Q: What surface of the target does the binder cover?

A: A strand and a neighbouring, largely nonpolar helical patch on an HTH OST-type domain-containing protein from Pseudotabrizicola alkalilacus. The 71-residue minibinder pairs its second strand with the target's strand and lays its helix across the patch. All structures and binding effects here are computed, not measured.

Q: The target sequence is: MLGMFLVPEGQKAPPEEITDAASVAFRVYLAFFTEEFARISGEHRDLVLLRNNLVHQFLKQEDLRTVEGCLTAQRTLTQALKRISFAYDGLRGWVLEKEHARQAFMDQLALPDLQNFLVHCRIPWHLATITTALNEASVALAKGDWTPVDAAANWIAERHPEEQPGGYGCRTWRQVIHEAGQFDL

The starting binder, our first template, is: MEYELELIIVELDENNNPLLIQVLTIKTKSRRDLFLKSKILYDIFKKRHKGKKLIIRLSDDDGDEYIFIYR

In silico complex, binder last:
Amino acid sequence: MLGMFLVPEGQKAPPEEITDAASVAFRVYLAFFTEEFARISGEHRDLVLLRNNLVHQFLKQEDLRTVEGCLTAQRTLTQALKRISFAYDGLRGWVLEKEHARQAFMDQLALPDLQNFLVHCRIPWHLATITTALNEASVALAKGDWTPVDAAANWIAERHPEEQPGGYGCRTWRQVIHEAGQFDL
Amino acid sequence: MEYELELIIVELDENNNPLLIQVLTIKTKSRRDLFLKSKILYDIFKKRHKGKKLIIRLSDDDGDEYIFIYR
């Protein structure tokens, strides 16, 4: 069952238009379910409170006229820095993970065979699972140099019933074989 | 008439809660092109995104929607 995805507007990645080719668009979202979002929001609020305390109350709370007060102030600042650094590292890790996923997906879409398919409707037959099935049938049924098309079709229907010429816009197996271009006849 | 394909890739945590959602949107004027791209993109990205949830959503200008979940 499909769940509802809630993406806070302020944390949404901007839409990334891949190209003007064929109305193709790509977007990445960080998804937060309610409990995780509440936790992250609470951590952010706690950091804001810590920052405000350091800005507004630190000089009033610490006695910087004494060595003991300066040592206490130093400990307070060191602990605050440690908290801030830990939260920053967590946020940075999230951003870097999202950027890595975005770049990996963009690299996949930039592959020439996918660009030709997306833009020019040229089926990338060497990547198609129906071509893999034809190769398997050819190997399994080879007794000489040739495999009858009908025998291959029956072999595939038994083992990979999901592979049908219609799924690739072809009416017959012979059309698939011709269009793929890596088989004779 | 214009058709829309959305390929949605969802990365899940240990409790099946979504962590990251990637959406590829393709618009086409051909119903044949719509289904061809949905099949071939699913087959390609299923291999490259094992362990993730893939959803294909198809729709047209009349608001008819078809949702396919492939795993």

Does D13N/L19A/I55P make it a weaker binder?

A: Yes, predicted weaker. Binder strand position 19 keeps its backbone hydrogen bond to target Ala31, and loop residue Asn13 only grazes the target. Pro55 makes no steady contact but may disturb the binder's third strand.

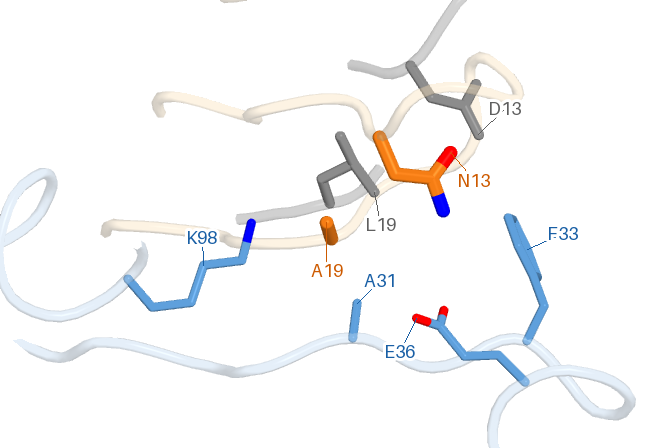
L19A and D13N near target Ala31 and Glu36, with old side chains gray, new ones orange and target residues blue. Here and below, any dashes link polar atoms that lie close in one sampled model; the discussion ignores those that don't recur across predictions.

Q: How should L36F/I40K/R48H rank against the template?

A: Far below it in prediction, with no reliable placement. Binder helix residues Leu36 and Ile40 normally rest against target Phe117, Ile123 and Tyr168, where extra bulk or a buried charge plausibly fits badly.

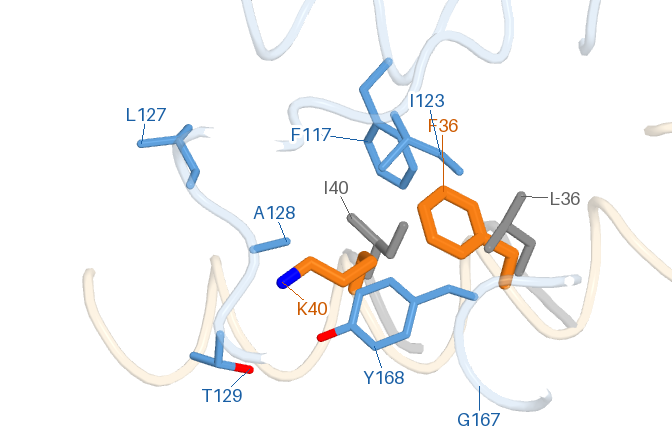
L36F and I40K beside target Phe117, Ile123 and Tyr168.

Q: Does I9Y/I40V/D43L enhance binding?

A: No, it reduces predicted binding. Binder position 9 still meets target Phe105, but on the helix, Val40 loses target Ile123 and Leu43 cannot hydrogen-bond to target Thr129. Either loss could matter.

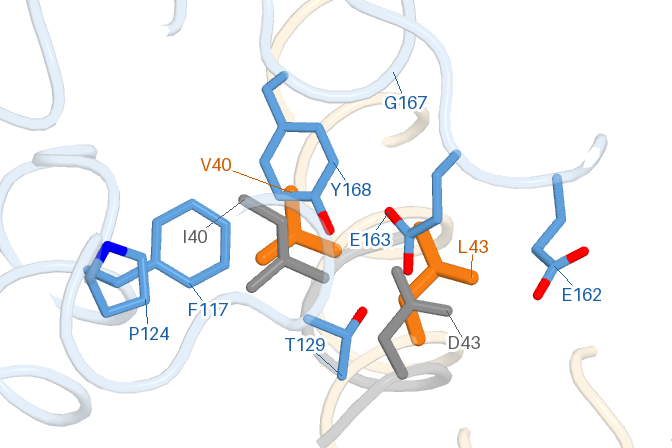
I40V and D43L among target Phe117, Thr129 and Glu163.

Q: Tell me plainly whether L19V/L20S/L36A helps or harms.

A: It harms predicted binding greatly, leaving no trustworthy pose. Shrinking binder Leu20, which covers target Val28 and Leu30, along with Leu36 probably strips nonpolar support from both strand and helix.

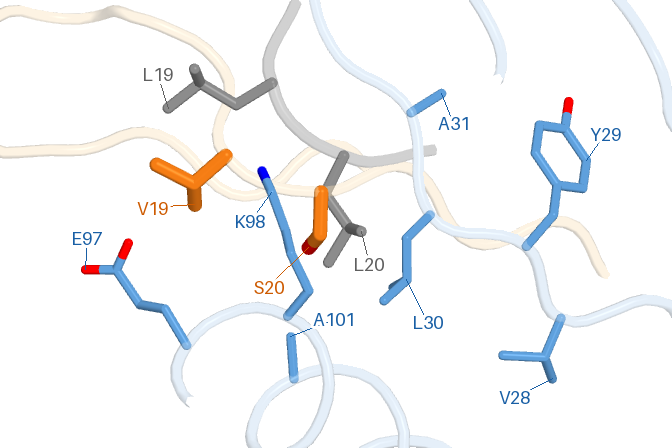
L20S and L19V near target Val28, Leu30 and Ala31.

Q: In which direction does I21T/K46G/K52F push binding?

A: Downward, in the model. Binder Thr21 keeps the backbone bond to target Tyr29 but loses isoleucine's packing against Tyr29 and Ala31. The other sites lack steady contacts, though glycine may loosen the helix.

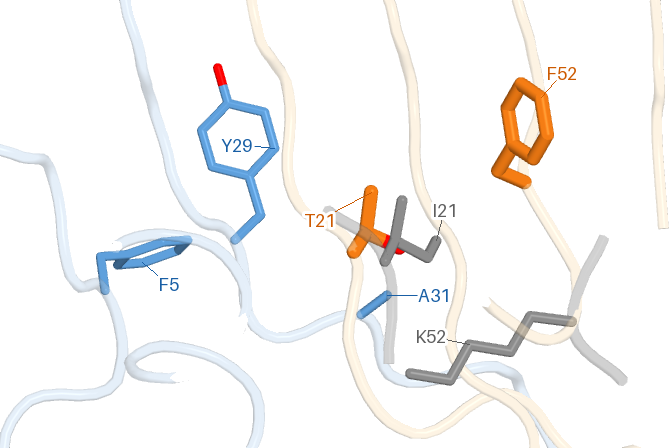
I21T and K52F with target Phe5, Tyr29 and Ala31.

Q: Does Q22M/V23E/I40V weaken the binder?

A: No, it is predicted to bind more strongly and becomes the template. Binder Glu23 keeps the strand pairing and adds salt bridges to target Lys12 and Arg27, plus a hydrogen bond to Tyr29. Binder Met22 gives up target Phe26 and a bond to Ala101 but reaches Phe105, while binder Val40 again loses target Ile123. Charge pairing is a likely contributor, though no substitution is isolated.

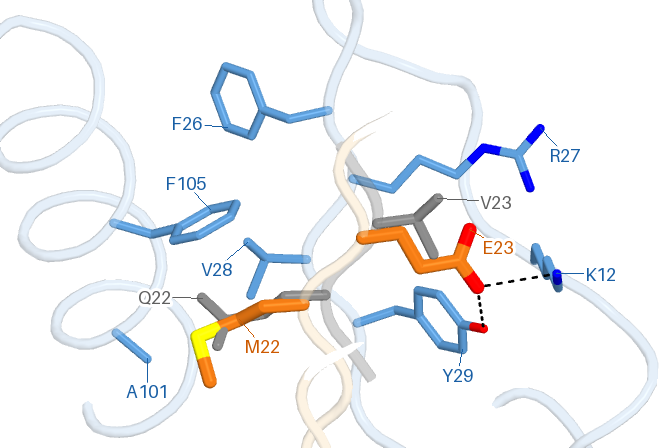
V23E and Q22M among target Lys12, Arg27, Tyr29 and Phe105.

Q: Where does L19I/E23I/K39R rank against this template?

A: Below it, as computed. Binder Ile19 retains its backbone bond and Arg39 the salt bridge to target Glu163. Binder Ile23 forfeits both of glutamate's salt bridges, which supports the value of an acid there.

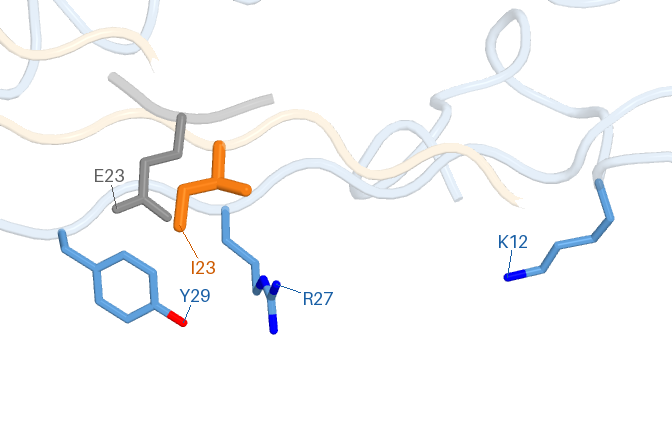
E23I beside target Lys12, Arg27 and Tyr29.

Q: Does N17V/L20P/L41Q improve binding?

A: No, predicted binding drops sharply, and the pose is uncertain. Proline may distort the binder's pairing strand, while Gln41 puts a polar group where leucine meets target Phe117 and Leu118.

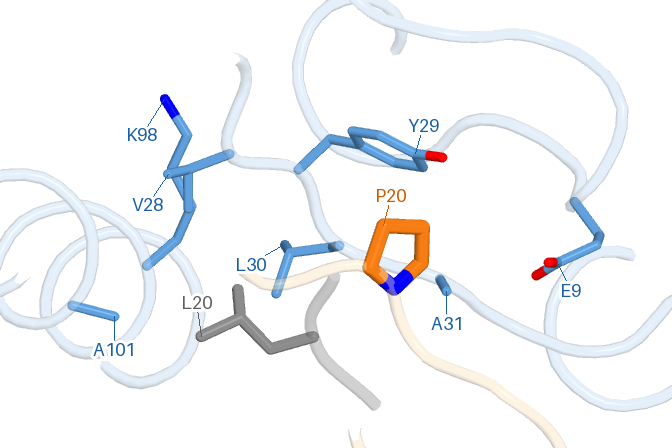
L20P near target Val28 and Leu30, with the variant laid onto the template's pose.

Q: Does K29N/L36I/K37Y help or harm?

A: It helps, by prediction, and is carried forward as the template. Binder Tyr37 hydrogen-bonds to the target backbone at Phe117, Leu118 and Cys121, where lysine bonds only to Leu118. Binder Ile36 extends its packing to target Cys121 and Gly169. Since binder Asn29 has no steady contact, a closer helix fit is the likely reason.

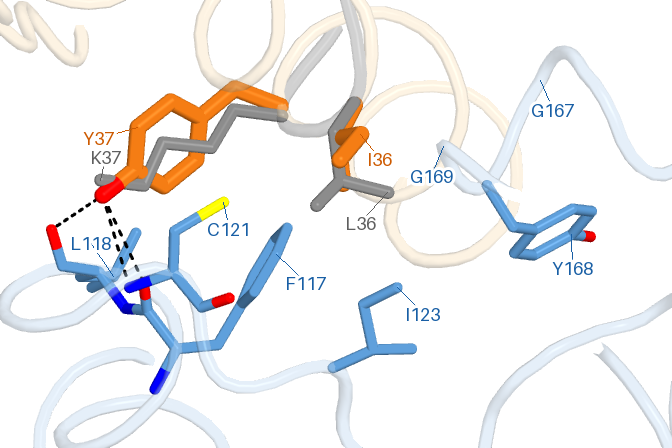
L36I and K37Y against target Phe117, Leu118, Cys121 and Tyr168.

Q: Which way does K39S/V40W/I44W move binding?

A: Steeply downward, in prediction. Both tryptophans reach target Leu114, but binder Ser39 loses the salt bridge to target Glu163, and binder Asp43 loses target Thr129. The large rings may shift the helix despite adding contacts.

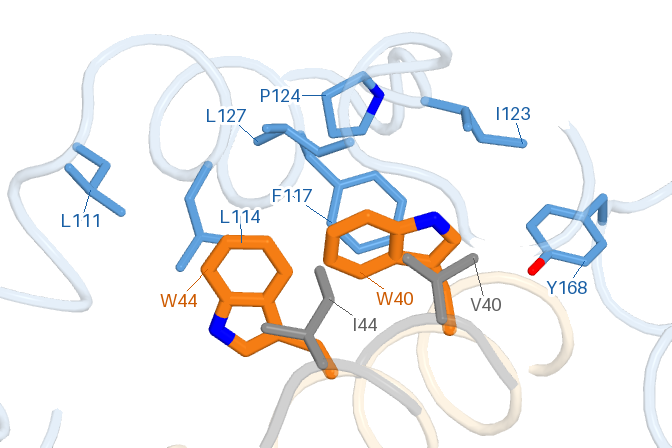
V40W and I44W among target Leu114, Phe117 and Leu127.

Q: Is I26K/I36V/Y37G a weaker binder?

A: Yes, it is modelled as weaker. Binder Lys26 gains a bond to the backbone of target Leu118, but binder Gly37 loses tyrosine's hydrogen bonds, and binder Val36 lets go of target Phe117 and Tyr168. The helix losses seem to outweigh the gain.

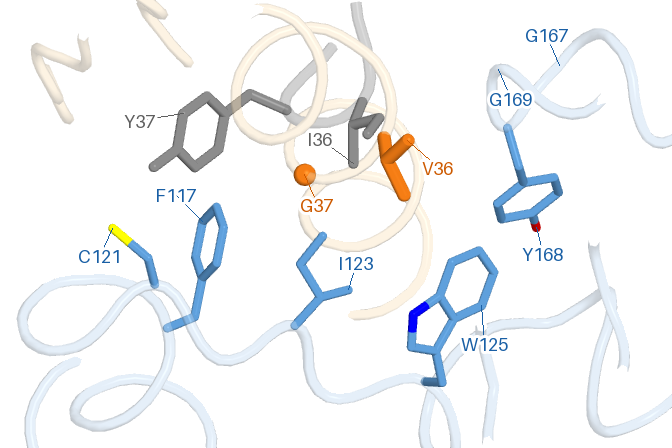
I36V and Y37G near target Phe117, Ile123 and Trp125.

Q: How does E23K/F35L/K53F compare with the template?

A: Its predicted rank is lower. Binder Lys23 still bonds to target Tyr29 but loses both the salt bridge and the backbone bond to Arg27, plausibly through charge repulsion. The other two sites make little or no contact.

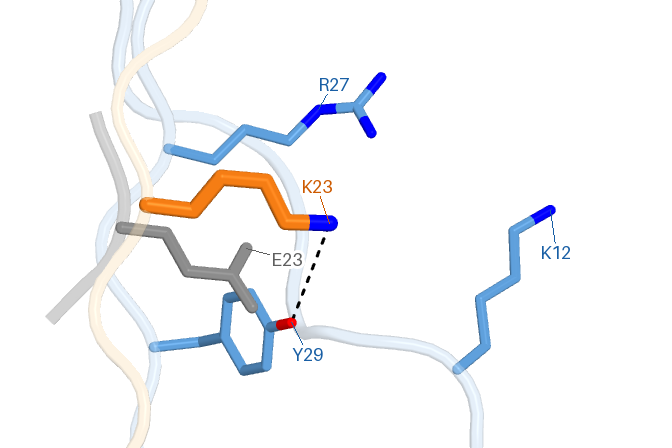
E23K with target Lys12, Arg27 and Tyr29.

Q: Does L24D/Y37I/K39P enhance binding?

A: No, expected binding is far lower, with no dependable pose. Binder Asp24 brings charge where leucine touches target Leu109, the tyrosine is gone, and proline may break the helix. This round cannot separate those effects.

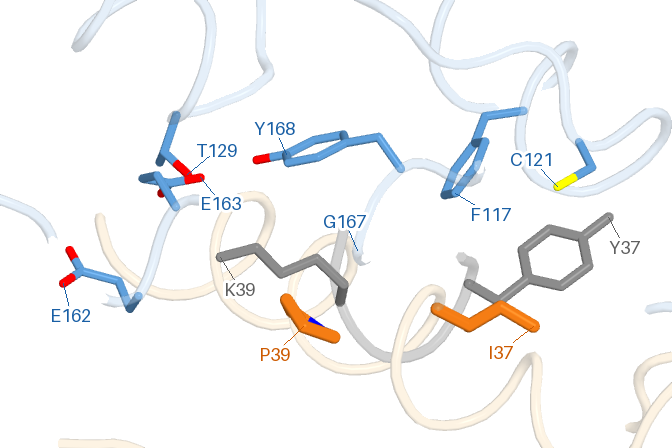
Y37I and K39P near target Phe117 and Glu163, with the variant laid onto the template's pose.

Q: Is P18F/L41I/D43L a help or a harm?

A: A predicted harm. Binder loop residue Phe18 finds new partners, including target Phe32 and Trp94, but binder Ile41 only brushes target Phe117, and binder Leu43 again loses target Thr129. The new packing apparently fails to compensate.

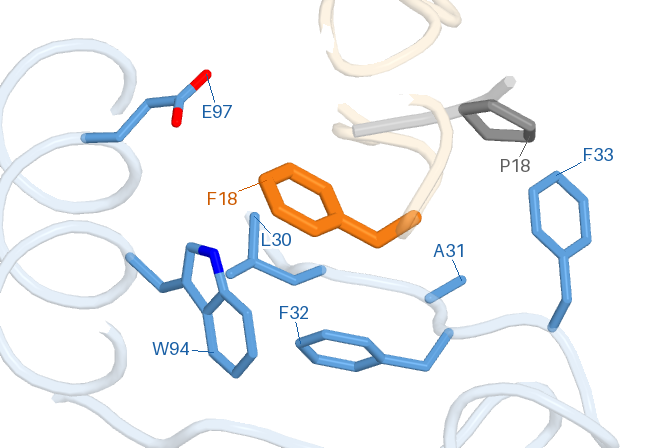
P18F near target Leu30, Phe32 and Trp94, with the old binder laid onto the new pose.

Q: Where does I9L/I36A/V40I push binding?

A: Downward, as modelled. Binder Leu9 settles against target Phe105 and binder Ile40 regains target Ile123, yet binder Ala36 holds only target Tyr168. That shortened side chain is the likeliest cost.

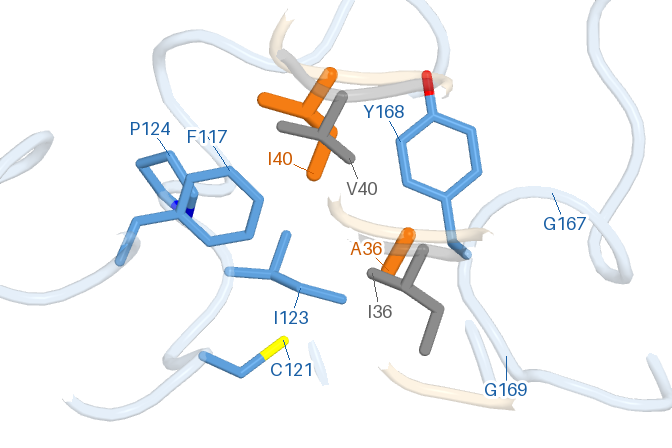
I36A and V40I among target Phe117, Ile123 and Tyr168.

Q: Does R32D/D33L/D43N make binding weaker?

A: Yes, in prediction. Binder Asn43 keeps target Thr129 and binder Leu33 still touches target Cys121. However, binder Asp32 loses arginine's bond to the backbone of target Gly169, and binder Ile36 and Tyr37 lose contacts with target Cys121, suggesting a looser helix end.

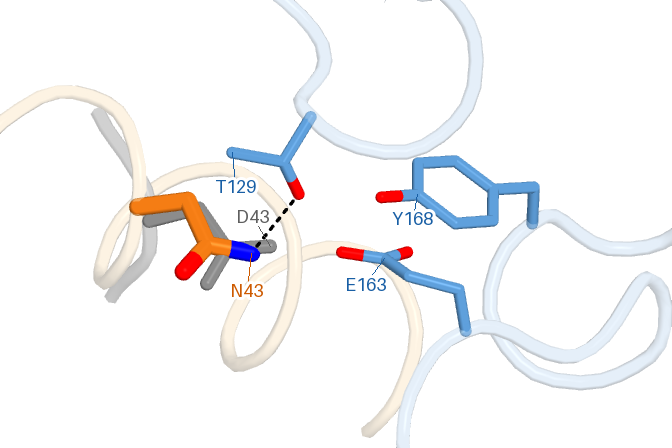
D43N beside target Thr129, Glu163 and Tyr168.

Q: Which design is best overall?

A: The one combining Q22M/V23E/I40V with K29N/L36I/K37Y, predicted to bind far better than the start.

Its sequence is: MEYELELIIVELDENNNPLLIMELTIKTNSRRDLFIYSKVLYDIFKKRHKGKKLIIRLSDDDGDEYIFIYR

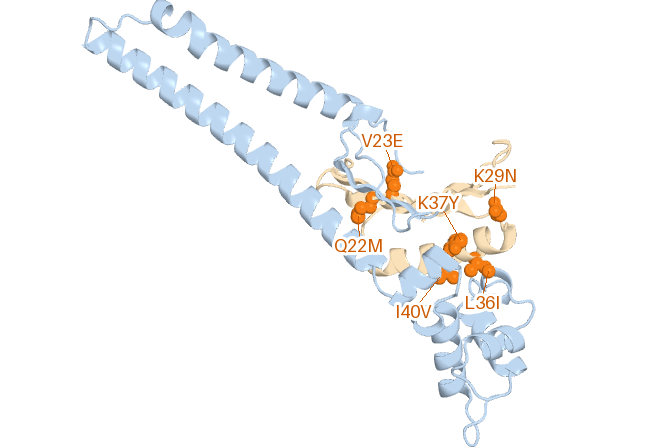
The whole final complex, with the target pale blue, the binder pale orange and side chains that differ from the start as orange spheres.

Q: What does this target want from a binder?

A: The predictions favor a paired strand and a closely fitted helix, though grouped substitutions make each preference an inference. On the binder's strand, they favor nonpolar Leu20, Ile21, Met22 and Leu24, with an acid at 23 facing target Arg27.

On the binder's helix, they favor Ile36, Tyr37 and modest aliphatic residues at 40 and 41 around target Phe117. At the rim, binder Arg32, Lys39 and Asp43 supply polar links to target Gly169, Glu163 and Thr129, respectively. They disfavor prolines within strands or the helix, charges at nonpolar contacts, a small residue at 36, paired tryptophans at 40 and 44, and giving up the acid at 23.